# Mutating a nanobody against a KY-like immunoglobulin-like domain

## The starting design

The starting design is a 117-residue nanobody that sits against strands and neighbouring loops of a KY-like immunoglobulin-like domain-containing protein from Rotaria sordida. All structures and changes in binding described here come from computation, not experiment.

Target sequence: MGLFDSSQGLAEVLIRASDSIDFTTSMQRIGHEVNKTTSLVQYDADRQLWQCLFVPQTGGFHTLTIYARKVKQMTTQSSTDDNTYPCVAELGLEVPATFSGAKTFPITYSTFSVHKCQILQPLDGSLKAGSKQTIHCRIPGAHCARLLVDGKWLPEIILKNDIFKTEFTVPKREIMVYVKFANKKNISSYDGLIKYSVH

Starting nanobody: EVQLVESGGGLVQPGGSLRLSCAASGGSISTSATGWFRQAPGKEREFVAAIILSSGWRAYADSVKGRFTISADNSKNTAYLQMNSLKPEDTAVYYCAKKNPRNKYDWGQGTLVTVSS

Here is the predicted structure of the unmutated complex.
Amino acid sequence: MGLFDSSQGLAEVLIRASDSIDFTTSMQRIGHEVNKTTSLVQYDADRQLWQCLFVPQTGGFHTLTIYARKVKQMTTQSSTDDNTYPCVAELGLEVPATFSGAKTFPITYSTFSVHKCQILQPLDGSLKAGSKQTIHCRIPGAHCARLLVDGKWLPEIILKNDIFKTEFTVPKREIMVYVKFANKKNISSYDGLIKYSVH
Amino acid sequence: EVQLVESGGGLVQPGGSLRLSCAASGGSISTSATGWFRQAPGKEREFVAAIILSSGWRAYADSVKGRFTISADNSKNTAYLQMNSLKPEDTAVYYCAKKNPRNKYDWGQGTLVTVSS
Repeated sequence: MGLFDSSQGLAEVLIRASDSIDFTTSMQRIGHEVNKTTSLVQYDADRQLWQCLFVPQTGGFHTLTIYARKVKQMTTQSSTDDNTYPCVAELGLEVPATFSGAKTFPITYSTFSVHKCQILQPLDGSLKAGSKQTIHCRIPGAHCARLLVDGKWLPEIILKNDIFKTEFTVPKREIMVYVKFANKKNISSYDGLIKYSVH
Repeated sequence: EVQLVESGGGLVQPGGSLRLSCAASGGSISTSATGWFRQAPGKEREFVAAIILSSGWRAYADSVKGRFTISADNSKNTAYLQMNSLKPEDTAVYYCAKKNPRNKYDWGQGTLVTVSS
């Protein structure tokens, strides 16, 4: 079945690229609308490769789309041109007709790919309320990070070796990971990085 | 928006052949997935075949494998569906669809294929 791993319910594409390029991805069942929570792209620091993950919800035929952008661009156009990612690859994915899945990924924001961040766990974008979870992420260049849980800030954690690792009990509402990068450690605001939903 | 015009439908006897064409304008057929779908009266639209020209990937529904062949001619900006060994259950309106830059599908108006003695 090509790229699809039936045992894990996912497909993986690995990309080697220069330091000046980052990526976004999407997956789409052919003839249907895109579901944004069904793909995740992150930098795998151990392999020095971009990891693109895709989790189909149904059997049948899907397209996997990879978009790339150079991080630095000279232009006289508005800054909105810098936020577009042209398509650089489109791949077909055949999923067994009997397959059904409900896996999703966390939402990541633009600073995530720009800083080559990596979620080590959890990759499940929807966490069970009341469960005990560990968020474990690599966030290159971060000074500190913290969770926003049910509208309340958890304690700030100073990162060592670019690692953010913290244990928590999943609340009734979404969880956000916020970060302050070392070049902005004297600024009072945080950048949003990762969002998990709760079920 | 990509404009798609299907042609080549008609009445044919079981065991016969037809070739459907999907001419695209307002966008290149080589830049994204192009597919054929069909809808019989009273049934849901179903996938028939797809091609991604840039990667050479082709896919077929199980019901048409070995009988139908999808292809494309980039110079004419046209996709084709060669349909051989046609059966009465292939009777349907056939639609061409192409993925646009906004990751939505643009659809043609369809061409009717009737397989009957």

Residues are numbered sequentially along each chain, not by an antibody scheme. One part of the interface is largely nonpolar. Framework residues F37, F47 and W107, with W57 and A59 of CDR2, cover target I30, G31, F61 and G92, while I52 of CDR2 rests against target E90 and L91.

CDR1 and CDR3 supply the polar contacts. The backbone of A33 hydrogen-bonds to target E90. K99 forms a salt bridge with that glutamate and hydrogen-bonds to target T63 and T65, and N103 bonds to target Q28 and Y67. Nearby, Y105 lies across target Q28, I30 and G31.

Each step is compared with the baseline, the best design up to that point.

## Step 1: Y105H

Y105H comes out far behind in the prediction. The CDR3 tyrosine covers target Q28, I30 and G31, whereas the histidine variant cannot be placed reliably on the target. Glycine leaves the target backbone open to a broad side chain, and the smaller, more polar imidazole probably covers it less well.

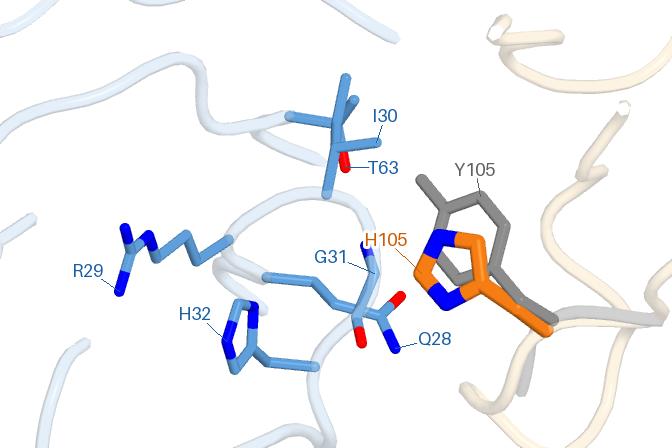
Y105H beside target Q28, I30 and G31, with the old side chain in gray, the new one in orange and target residues in blue. Each close-up shows one of several predicted models, with close polar atoms joined by dashes; a bond that most other predictions lack is treated as absent in the text.

## Step 2: P101E

P101E leaves predicted binding about level. Neither proline nor glutamate keeps a consistent contact with the target from this CDR3 position, which may explain why the added charge matters so little. The mutation is not kept.

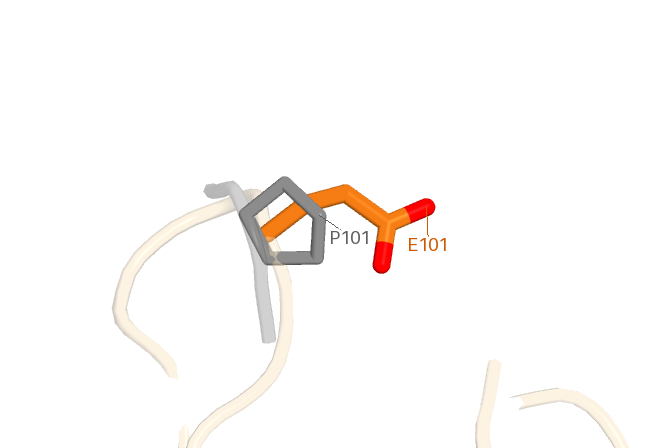
P101E, with no target residue near enough to be drawn.

## Step 3: Y105N

The result of Y105N is a large predicted loss. The ring that lies over target Q28, I30 and G31 gives way to a short amide, and the binding arrangement becomes uncertain. As with histidine, hydrogen-bonding ability seems a poor substitute for tyrosine's surface.

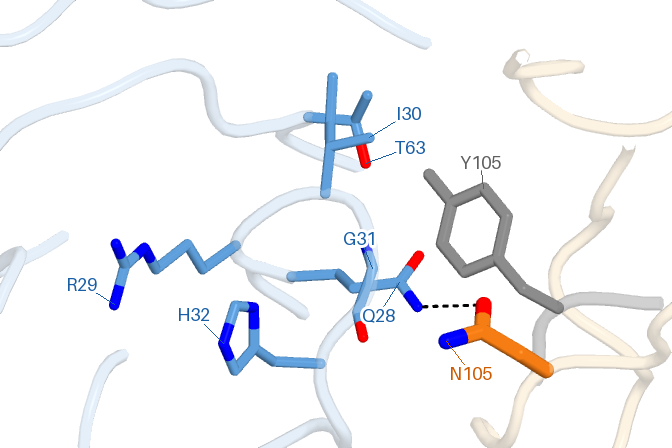
Y105N near target Q28, I30 and G31.

## Step 4: I52Y

I52Y falls far behind the baseline in the prediction. Isoleucine fits against target E90 and L91, but tyrosine yields no dependable model of the complex. The long, rigid ring may not fit the space that the branched side chain occupies.

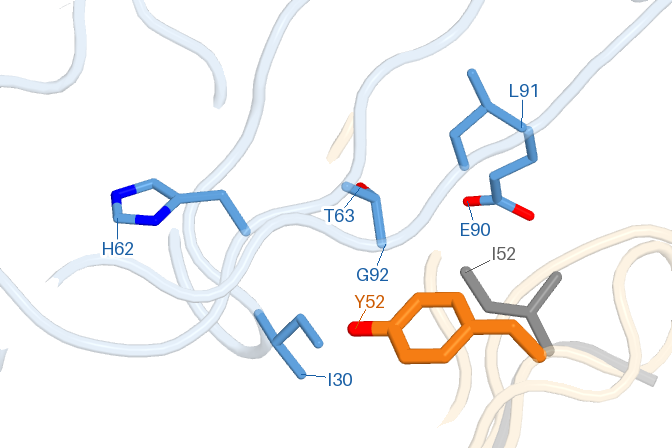
I52Y, overlaid on the earlier design's pose, near target E90, L91 and G92.

## Step 5: W57Y + A59G + N103Y

Together, W57Y + A59G + N103Y produce a large predicted loss. In the baseline, W57 covers target I30, F61 and G92, A59 meets target F61, and N103 bonds to target Q28 and Y67. The variant has no well-defined position on the target. Less nonpolar surface in CDR2 or extra bulk in CDR3 could be responsible, and this step cannot separate them.

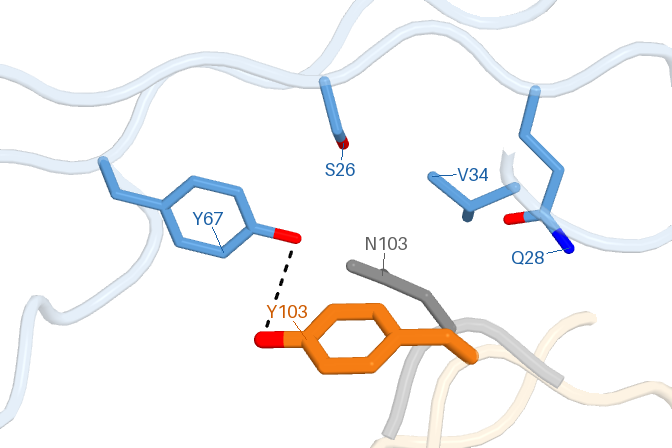
N103Y among target S26, Q28, V34 and Y67.

## Step 6: S32R + P101E + N103D

S32R + P101E + N103D comes out ahead in the prediction and becomes the baseline. In CDR1, S32 only grazes target E90, while the longer, positive R32 forms a salt bridge with it and lies against target C87. E101 now brushes C87 too. D103 retains the hydrogen bonds to target Q28 and Y67 but gives up the contact with V34, and Y105 loses touch with target Q28.

The salt bridge is a plausible source of the gain, especially as P101E alone made little difference, but neither S32R nor N103D is tested separately.

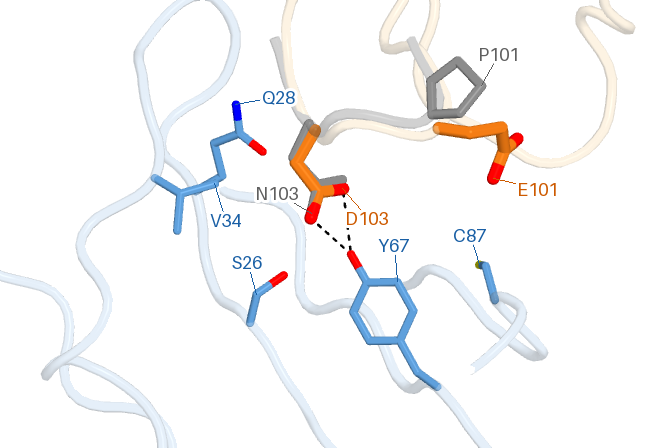
N103D and P101E with target S26, Q28, V34, Y67 and C87.

## Step 7: I52D

A large predicted loss follows I52D. The isoleucine contacts with target E90 and L91 give way to an unresolved binding arrangement. Aspartate would remove nonpolar surface and put a negative charge beside the target's glutamate. Taken with I52Y, this suggests that both shape and nonpolar character matter here.

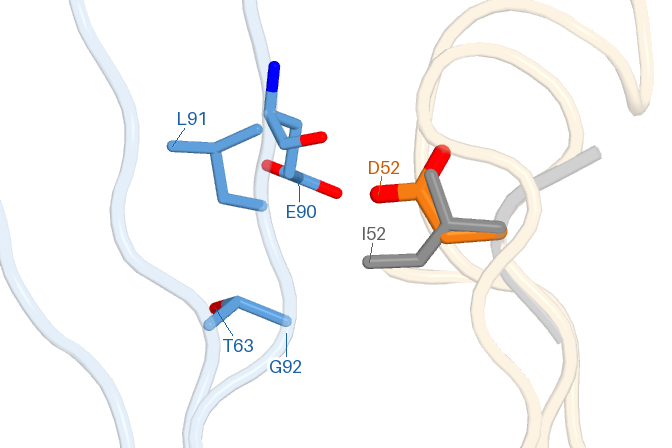
I52D, superimposed on the earlier design's pose, beside target T63, E90 and L91.

## Step 8: S55F + W57A + K99N

The prediction puts S55F + W57A + K99N far behind, with no trustworthy placement of the nanobody. S55 lies at the edge of target E90 and L91, where phenylalanine would add bulk. Alanine removes the indole that covers target I30, F61 and G92, and asparagine removes the charge that K99 pairs with target E90. Their separate effects are unknown.

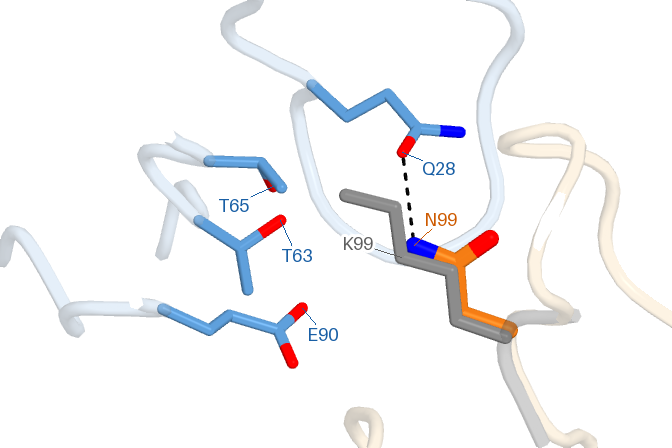
K99N near target Q28, T63, T65 and E90.

## Step 9: T31E + W57Y + Y105D

T31E + W57Y + Y105D also gives a large predicted loss, and the complex is poorly defined. T31 lightly touches target E90, so a glutamate there could be repelled. W57Y shrinks the ring over target I30 and F61, and Y105D replaces the ring over target I30 and G31 with a charge. Any of these could contribute.

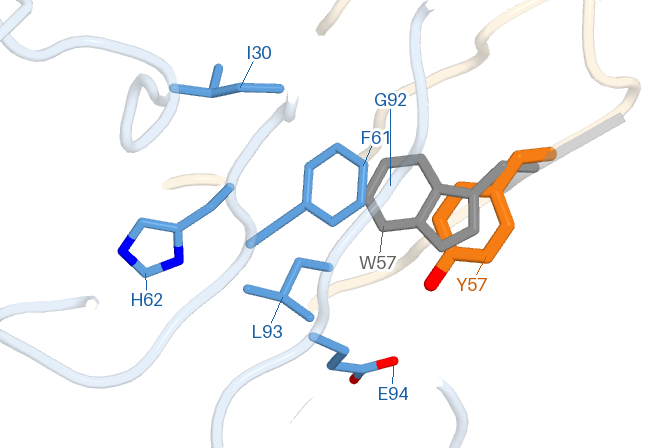
W57Y beside target I30, F61, G92 and L93.

## Step 10: I52V + D103K + K104R

With I52V + D103K + K104R, predicted binding drops sharply and no convincing arrangement emerges. Valine shortens the side chain against target E90 and L91. D103K reverses the charge of a residue bonded to target Q28 and Y67, while K104R alters one that only skims Q28. The charge reversal is the most drastic change chemically, but it is not isolated.

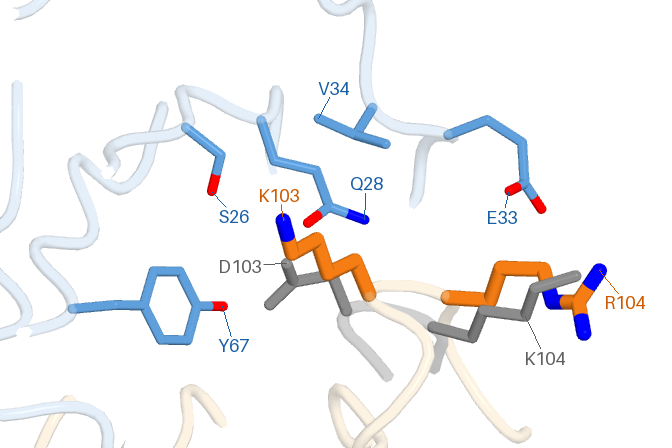
D103K and K104R near target Q28, E33, V34 and Y67.

## Step 11: A33L

A33L brings a predicted gain and is carried forward. This CDR1 position keeps its backbone hydrogen bond to target E90, and the leucine side chain now reaches target I30 and T63. It appears to fill nonpolar space that alanine leaves empty.

Neighbouring contacts shift as well. R32 gains a hydrogen bond to target Y67, D103 to target S26, and Y105 to the backbone of target G31. K99 loses its bond to target T65, and Y105 no longer touches target I30.

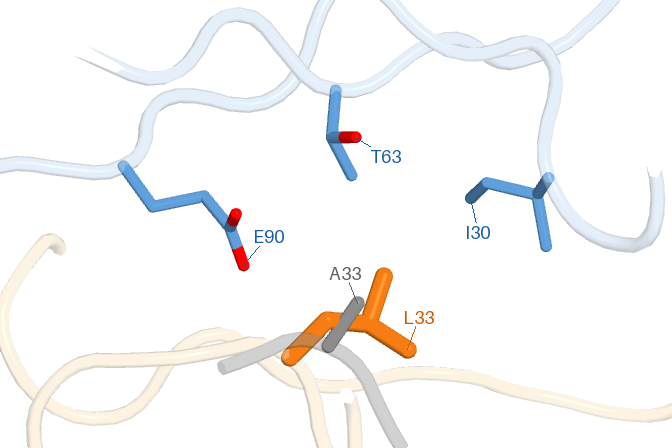
A33L with target I30, T63 and E90.

## Step 12: K99S

K99S moves ahead in the prediction and becomes the baseline. Lysine hydrogen-bonds to target Q28 and T63 and forms a salt bridge with E90, whereas serine simply hydrogen-bonds to E90. D103 gains a salt bridge with target K36 and closer contact with Y67, although its backbone bond to target Q28 and the R32 bond to Y67 disappear.

The contacts at position 99 alone do not explain the gain. With R32 already pairing with target E90, the lysine's charge may be dispensable, and a small side chain may let CDR3 settle differently.

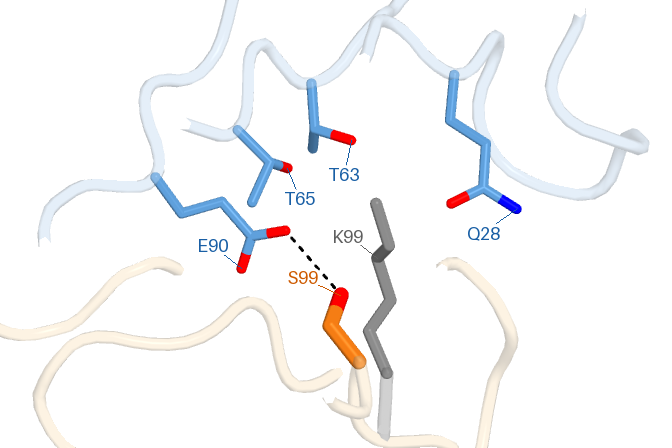
K99S among target Q28, T63, T65 and E90.

## Step 13: Y105I

Y105I comes out behind in the prediction. Isoleucine still touches target G31 but loses tyrosine's hydrogen bond to its backbone. The bond from S99 to target E90 and the salt bridge from D103 to target K36 also go, while R32 gains bonds to target T65 and Y67.

The loss is milder than with histidine or asparagine, though against a different baseline. Nonpolar bulk may provide part of what tyrosine offers here.

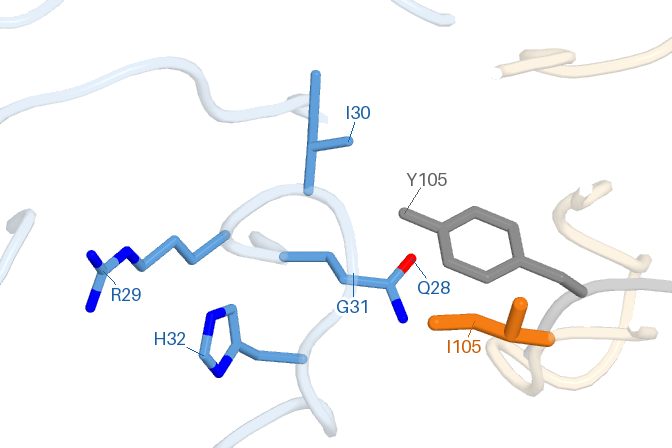
Y105I next to target Q28, I30 and G31.

## Step 14: W57L + N100M + E101W

The outcome of W57L + N100M + E101W is a large predicted loss, with the nanobody's position left uncertain. Leucine offers less surface than W57, which now spans target I30, F61, G92 and L93. N100 has only marginal contact with target Y67, but E101 by now hydrogen-bonds to the backbone of target C87. Lost CDR2 coverage and a bulkier CDR3 are both possible causes.

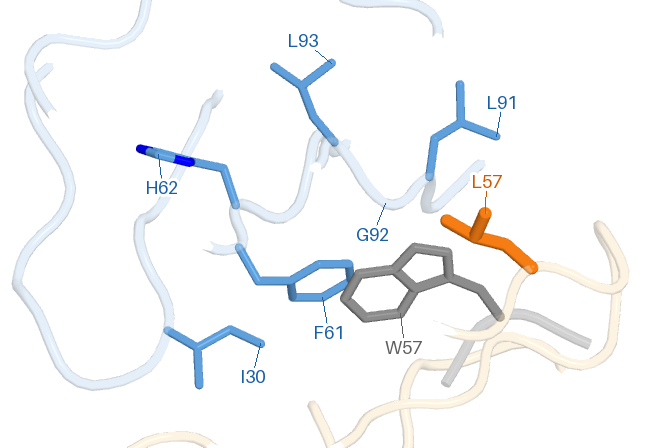
W57L near target I30, F61, G92 and L93.

## Step 15: I52M + W57L + D103P

I52M + W57L + D103P lands far behind in the prediction, again without a reliable complex. Flexible methionine replaces the isoleucine against target E90 and L91, and leucine replaces the broad indole. Proline cannot reproduce the D103 side chain's hydrogen bonding around target S26 and Y67 or its salt bridge with K36. The loss cannot be assigned to one mutation.

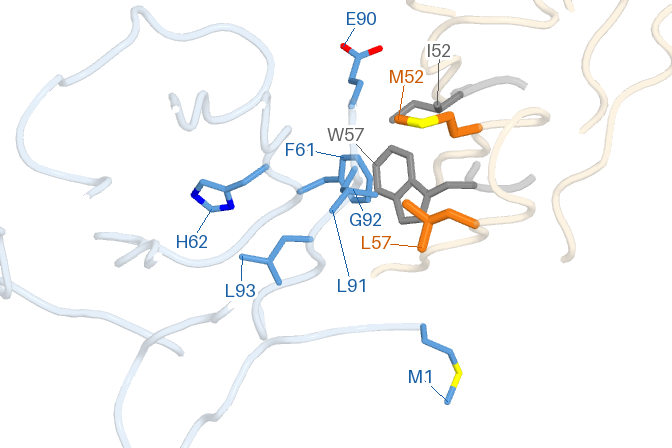
W57L and I52M with target F61, E90, L91, G92 and L93.

## The final design

The best design is the baseline from step 12, carrying S32R + A33L + K99S + P101E + N103D. It comes out far ahead of the start in the prediction, and its interface is modelled with confidence.

Final nanobody: EVQLVESGGGLVQPGGSLRLSCAASGGSISTRLTGWFRQAPGKEREFVAAIILSSGWRAYADSVKGRFTISADNSKNTAYLQMNSLKPEDTAVYYCAKSNERDKYDWGQGTLVTVSS

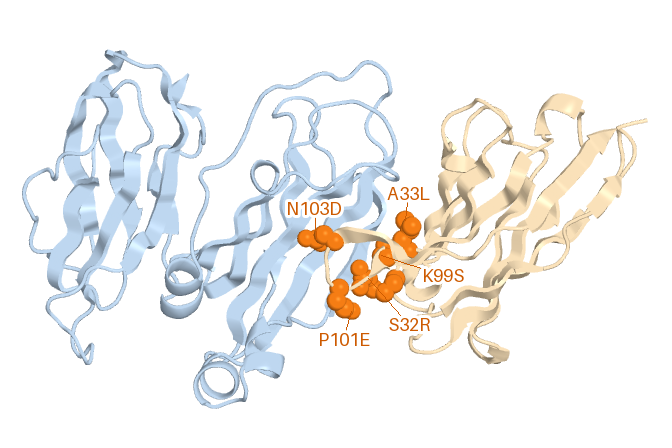
The final complex, with the target in pale blue, the nanobody in pale orange and the side chains that differ from the start as orange spheres.

## What the target wants from a binder

The predictions favor broad nonpolar coverage of target I30, G31, F61 and L91 to L93, supplied by binder F37, F47, I52, W57 and A59. Leucine at binder position 33 extends it toward target T63, and tyrosine at 105 both covers target G31 and bonds to its backbone.

Around this surface, they favor matched polar partners. Target E90 takes a salt bridge from R32 and hydrogen bonds from the L33 backbone and the small S99, which is preferred to lysine in this setting. Binder D103 meets target S26, K36 and Y67, E101 bonds to the backbone of target C87, and K104 pairs with target E33. The individual benefits of R32, E101, D103 and K104 in this design are not established.

The clearest changes to avoid are tyrosine or aspartate at binder position 52, and histidine, asparagine or isoleucine at 105. Every variant that replaces W57 or D103 also shows a large predicted loss, but always alongside other mutations, so the case for keeping those residues is less direct.